The starting design is a 117-residue nanobody directed at an S-protein homolog from the moss Ceratodon purpureus. All structures and binding effects described here are predicted by computation, and none has been measured.

Target sequence: MATPFRSWALLMLAVAMVIPQDVVAPQPKMSVRLLNHLPGKLTVHCKASVDKVDLGEQFVEAGKDYYFSFYVNNWGTSVYWCKFKFGSMWNSFDVWTGPGFSGPCQHCFWAVEMDGFYRAEEGREPTSFQKPWLH

Starting nanobody sequence: EVQLVESGGGLVQPGGSLRLSCAASGGTFPILAMGWFRQAPGKEREFVAAINTNIGATAYADSVKGRFTISADNSKNTAYLQMNSLKPEDTAVYYCAKNDRRGTYDWGQGTLVTVSS

Modelled complex:
Amino acid sequence: MATPFRSWALLMLAVAMVIPQDVVAPQPKMSVRLLNHLPGKLTVHCKASVDKVDLGEQFVEAGKDYYFSFYVNNWGTSVYWCKFKFGSMWNSFDVWTGPGFSGPCQHCFWAVEMDGFYRAEEGREPTSFQKPWLH
Amino acid sequence: EVQLVESGGGLVQPGGSLRLSCAASGGTFPILAMGWFRQAPGKEREFVAAINTNIGATAYADSVKGRFTISADNSKNTAYLQMNSLKPEDTAVYYCAKNDRRGTYDWGQGTLVTVSS
């Protein structure tokens, strides 16, 4: 029988040599893309719930998109919310929520349609209905 | 097969009024949204007005706000465009459009509106 204490001790040391998952890595960069599928100009104004970010009012032409990216804050509490307007239609809601990994999407892709707002992870078609228009 | 039929175009003097109609037939109902676009000779087609047929909310191009009014009758799958205070620059072929969910539009054949003294 092999000397199990020496082999067992080496196995324990090999397991203990696993690099801790908390070793510093670059903060992940997250993003939002808002695709305007409306027949006309969409007004959008996005802010982070952290008081220091206001992305300003944007006018997105029909068929165009609006894209922004950001680093998640160290507390994992970043929230980006947007106000949307198209004529008498409007709504305001969160387009990205932290913590980033546990949120519904990391790179959130929204399509703005005449019947409401749809979402997916970037690279997928945004077919998941999320929010209606208010009037 | 979806059919969109525009009517109500014609010749009118500046300051006059016209009412366009667009009836949708065939295809899948209910319609999510209907709208109007226009194209003047030598120009690109431009957005004029849209209505969300479910909630009745509307949107207009800046050039027509306050002069044009879009409405819909869902029981008839018909949209209307009331055009008041018409100007020579409103001269165009007006197209009815039906929106589906993916930014895709079905178009009518168009109706000519001429505003001239």

Residues are numbered sequentially along each chain, not by an antibody scheme. The nanobody sits on a surface made largely of target loops, using all three CDRs and part of its framework. In CDR1, Leu32 lies against target Asp115 and Ala33 against target Met114. Framework residues Phe37 and Phe47 meet target Pro39, and Phe47 also covers target Gly40 and Phe86. CDR2 runs along target Phe86, Ser88, Met89, Trp133 and His135, with Asn52 hydrogen-bonded to the target backbone at Met114 and Thr58 paired with target Ser88. CDR3 reaches target Pro39, Glu113 and Met114.

Each variant is built on and compared with the best design so far, called the reference. Substituted positions always belong to the nanobody.

The first variant has isoleucine in place of Arg101, a CDR3 residue with no persistent target contact. It is predicted to bind much more weakly and is set aside. The complex cannot be modelled with confidence, so there are no new contacts to examine. Target Glu113 and Asp115 lie nearby, and one inference is that a positive charge suits this acidic patch even without a fixed partner.

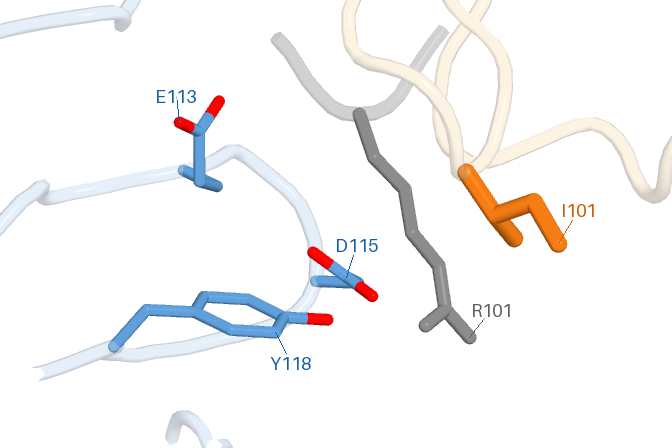
Isoleucine in place of Arg101, overlaid on the reference pose near target Glu113, Asp115 and Tyr118, with the old side chain gray, the new one orange and target residues blue. Each close-up shows one of several predicted models, with close polar atoms joined by dashes; the text follows the consensus of the predictions, so the two can differ.

In CDR2, valine is tried in place of Ile55, which packs against target Trp133 and His135 and hydrogen-bonds to His135 through its backbone. The substitution is expected to hurt considerably. Valine keeps both interactions with His135 but no longer touches Trp133. Being one carbon shorter, it probably covers this aromatic pair less well.

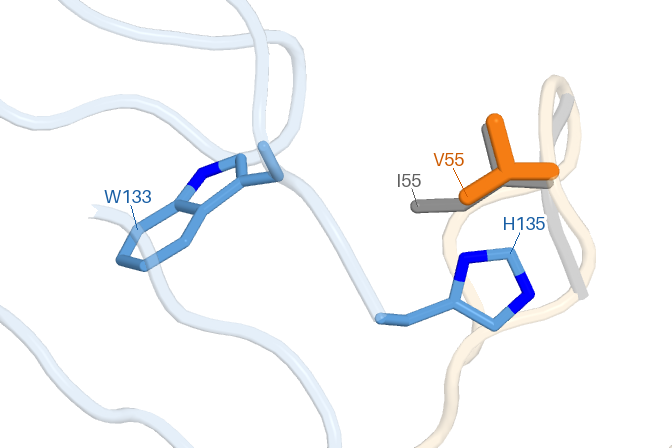
Valine in place of Ile55, with target Trp133 and His135.

Another variant combines glutamate in place of Arg102 with lysine in place of Tyr105, both in CDR3. Arg102 only grazes target His37, Glu113 and Thr127, while Tyr105 rests on target Pro39. Predicted binding is far weaker, and no reliable pose emerges. Glutamate may be repelled by target Glu113 and Glu125, and lysine lacks a ring to lay against the proline, but the two effects cannot be separated here.

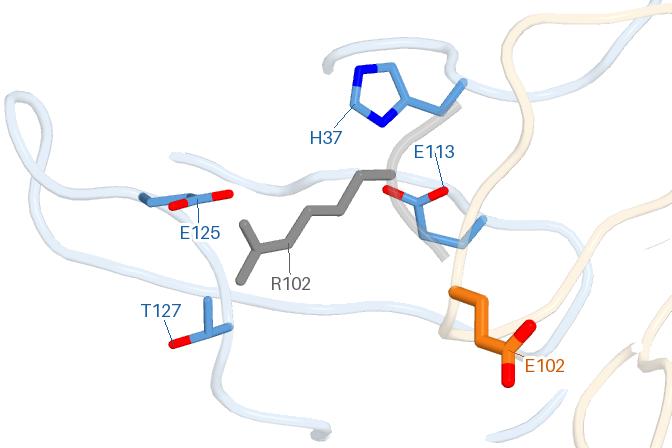
Glutamate in place of Arg102, overlaid on the reference pose near target His37, Glu113, Glu125 and Thr127.

Asparagine in place of Arg102 changes that lightly touching residue alone. This variant is also predicted to bind much more weakly, with its placement on the target uncertain. Since asparagine is neutral, a large loss does not require an added negative charge. Removing the arginine's reach and positive charge beside the target glutamates may be enough.

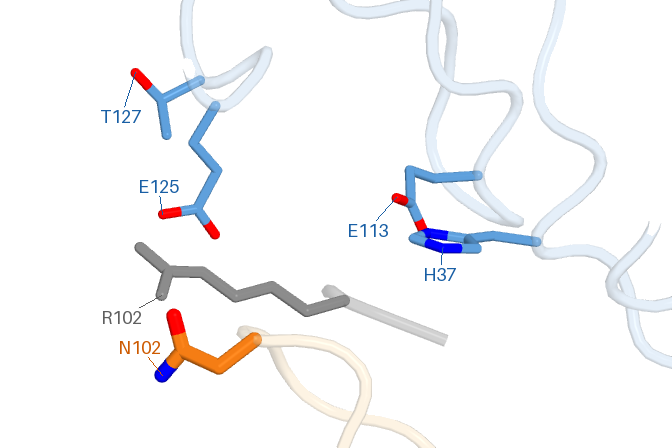
Asparagine in place of Arg102, overlaid on the reference pose near target His37, Glu113, Glu125 and Thr127.

In CDR1, valine in place of Ala33 enlarges a side chain that contacts target Met114. The substitution is expected to hurt, and the starting design remains the reference. Valine still meets Met114, but nanobody Asn52 loses its packing against target Met89. The added branch may crowd a snug site and shift the neighboring CDR2.

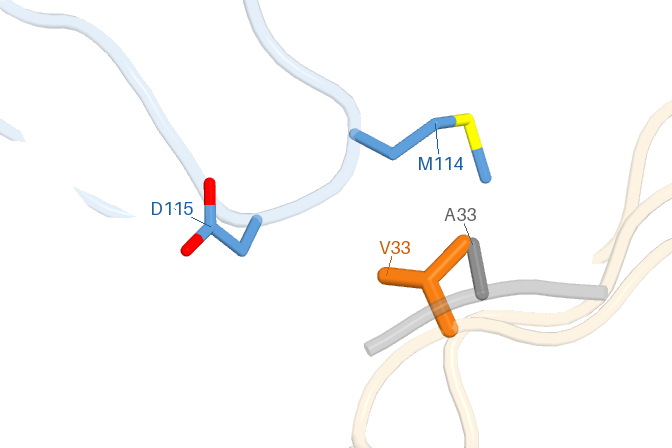
Valine in place of Ala33, with target Met114 and Asp115.

Ala59 in CDR2 sets its methyl group against target Phe86. With asparagine in place of Ala59, the nanobody is predicted to bind far more weakly, and the model gives no dependable arrangement of the two proteins. A larger, polar side chain plausibly fits poorly in the close space beside the phenyl ring.

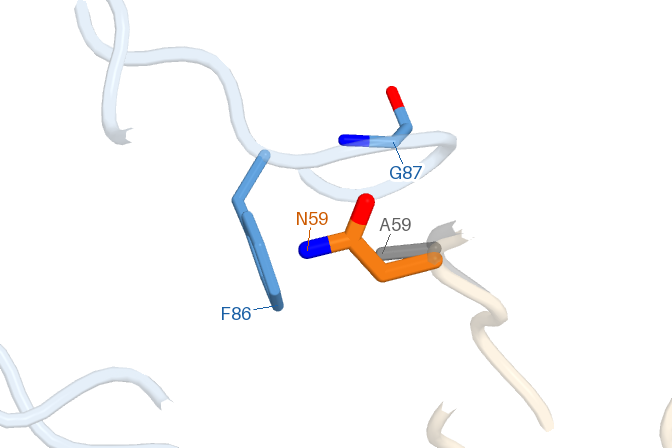
Asparagine in place of Ala59, overlaid on the reference pose near target Phe86 and Gly87.

Arginine in place of Gly56 is tested together with valine in place of Arg102. Gly56, in CDR2, has no lasting target contact, and Arg102 brushes target His37, Glu113 and Thr127. The pair is expected to hurt badly and leaves the pose unresolved. Losing Arg102 could account for this, as with asparagine, although replacing a flexible glycine might also strain CDR2.

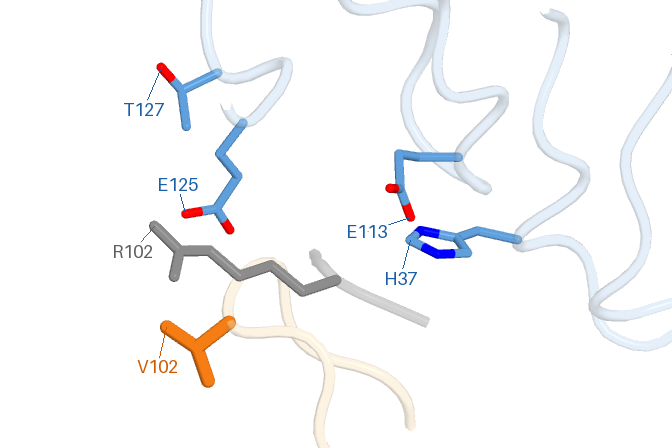
Valine in place of Arg102, overlaid on the reference pose near target His37, Glu113, Glu125 and Thr127.

Phenylalanine in place of Leu32 puts an aromatic ring where CDR1 leans on target Asp115. Much weaker binding is predicted. Without a trustworthy pose the cause is uncertain, but the rigid ring may be too bulky for a spot that leucine fits.

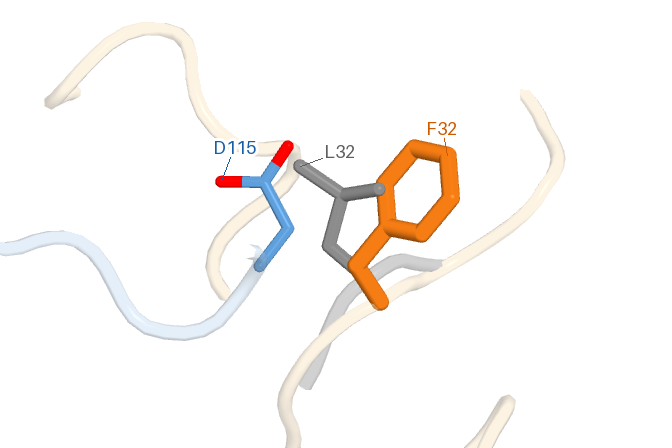
Phenylalanine in place of Leu32, overlaid on the reference pose near target Asp115.

Tyrosine in place of Arg102 brings a large neutral side chain to the glancing contact with target His37, Glu113 and Thr127. The variant is predicted to bind more weakly, though the loss is smaller than with the other replacements here. Tyr102 packs against His37 and Thr127 and forms backbone hydrogen bonds with His37 and Glu113. Elsewhere in CDR3, Arg101 gains contact with target Tyr118 and Tyr105 leaves target Pro39. The ring's packing may partly offset the missing charge, but the added contacts do not make a better design.

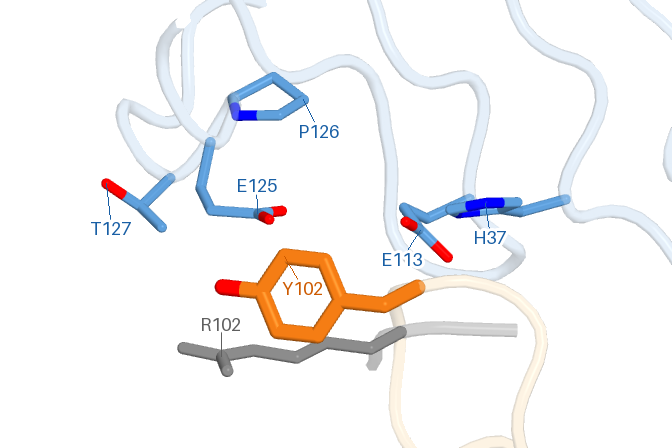
Tyrosine in place of Arg102, with target His37, Glu113, Glu125, Pro126 and Thr127.

Phenylalanine in place of Tyr105 removes only the hydroxyl from the ring that lies on target Pro39. This is expected to hurt greatly, and no convincing complex is obtained. The reference contacts do not explain so large an effect, although the hydroxyl might help CDR3 hold its shape.

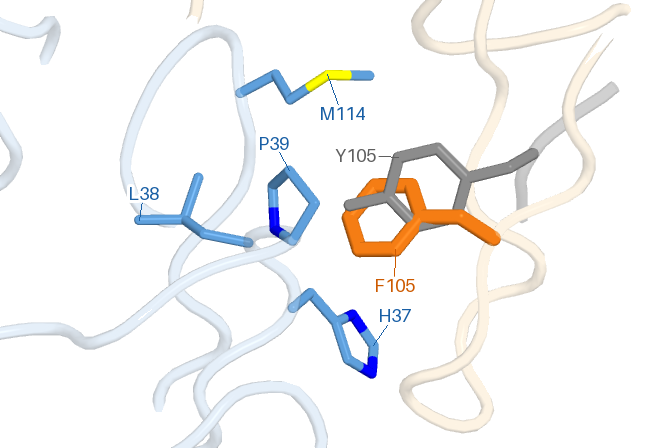
Phenylalanine in place of Tyr105, with target His37, Leu38, Pro39 and Met114.

Two adjacent CDR3 positions change in the next variant, with asparagine in place of Gly103 and lysine in place of Thr104. The backbone of Gly103 hydrogen-bonds to target Glu113, and Thr104 has no stable target contact. This variant is predicted to bind more tightly and becomes the reference. Asn103 keeps the backbone bond and adds packing against target His37, while Lys104 finds no steady partner. The gain comes despite nanobody Ile55 losing its packing on target Trp133 and Tyr105 loosening from target Pro39. The His37 contact may contribute, as may extra positive charge near an acidic surface, but neither substitution is tested alone.

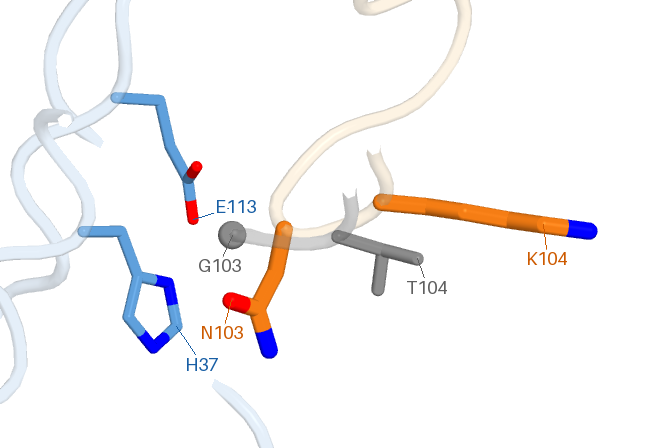
Asparagine in place of Gly103 and lysine in place of Thr104, with target His37 and Glu113.

On this new reference, tryptophan in place of Ala59 greatly enlarges the side chain facing target Phe86. The prediction is for far weaker binding, with no well-defined pose, and the variant is dropped. Polar asparagine and aromatic tryptophan both fare badly here, which suggests that limited space is the shared problem.

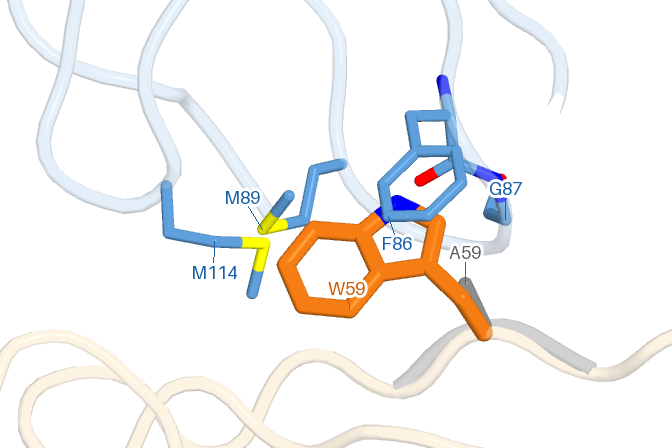
Tryptophan in place of Ala59, overlaid on the reference pose near target Phe86, Gly87, Met89 and Met114.

Asparagine is then tried in place of Tyr105, which now makes only slight contact with target His37 and Pro39. The substitution is expected to hurt severely, and the nanobody's position on the target again becomes uncertain. Such light contacts cannot account for the loss. Together with the phenylalanine result, it hints that the whole tyrosine side chain supports the conformation of CDR3.

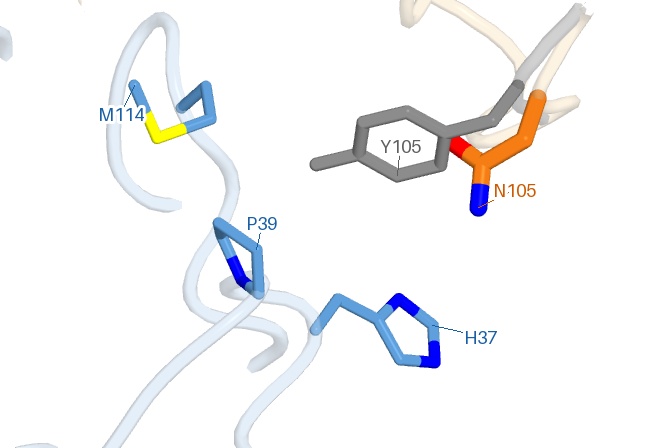
Asparagine in place of Tyr105, overlaid on the reference pose near target His37, Pro39 and Met114.

Glycine in place of Ala57 removes a CDR2 methyl group that packs against target Met89 and His135. Tighter binding is predicted, and the substitution is carried forward. Gly57 only skims target Ser88, Met89 and His135, but nearby Ile55 now reaches target Met89 and regains Trp133. In CDR3, Asn99 picks up packing against target Met114. The freed space or added backbone flexibility probably lets CDR2 settle so that the larger isoleucine covers this patch.

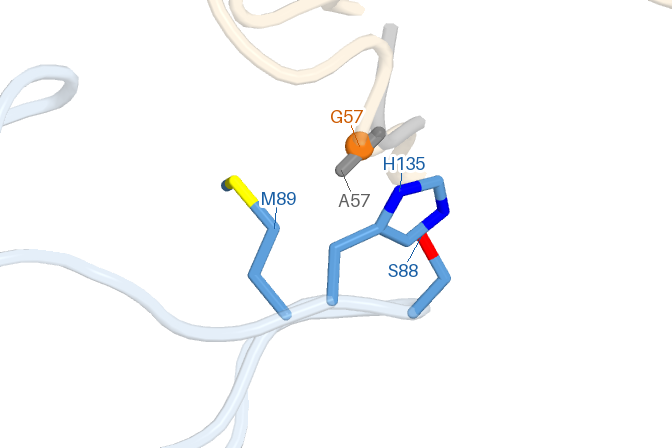
Glycine in place of Ala57, with target Ser88, Met89 and His135.

Isoleucine in place of Asn99 exchanges the polar CDR3 side chain lying against target Met114 for a hydrophobic one. The substitution is expected to help, and it is kept. Ile99 packs against target Pro39 instead of Met114. A branched hydrocarbon likely suits the nonpolar space between proline and methionine better than an amide, which must give up water when buried.

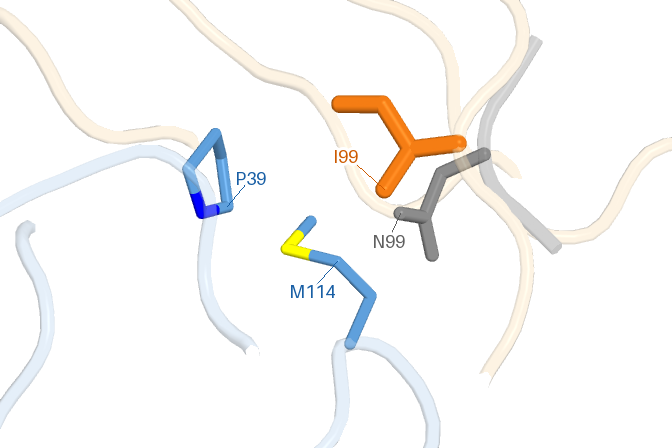
Isoleucine in place of Asn99, with target Pro39 and Met114.

That variant is the best design overall, carrying Gly57, Ile99, Asn103 and Lys104. It is predicted to bind much more tightly than the starting nanobody, and its interface is modelled with confidence.

Final nanobody sequence: EVQLVESGGGLVQPGGSLRLSCAASGGTFPILAMGWFRQAPGKEREFVAAINTNIGGTAYADSVKGRFTISADNSKNTAYLQMNSLKPEDTAVYYCAKIDRRNKYDWGQGTLVTVSS

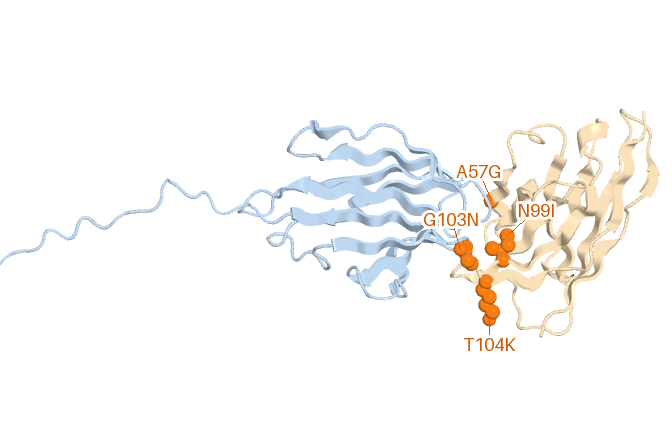
The whole final complex, with the target pale blue, the nanobody pale orange and the side chains that differ from the start shown as orange spheres.

The predictions favor a binder that covers this target's nonpolar patches closely and meets its acidic residues with positive charge. In the final model, nanobody Phe37, Phe47 and Ile99 surround target Pro39, while Leu32 and Ala33 lie against target Met114. Small side chains are preferred at Ala33 and at Ala59, which faces target Phe86. Ile55 spans target Met89, Trp133 and His135, apparently helped by glycine at position 57. Nanobody Asn52 and Thr58 retain their hydrogen bonds to target Met114 and Ser88, though neither is varied.

Both CDR3 arginines are favored, despite their sparse contacts at the start. In the final model, Arg101 forms a salt bridge with target Asp115 and a hydrogen bond with target Tyr118, and Arg102 forms a salt bridge with target Glu125. Beside them, Asn103, introduced together with Lys104, packs against target His37. Framework Asp62 adds a salt bridge with target Lys41. The predictions argue against adding bulk at nanobody positions 32, 33 and 59, shortening Ile55, removing either arginine, or replacing Tyr105 even where it appears to touch little.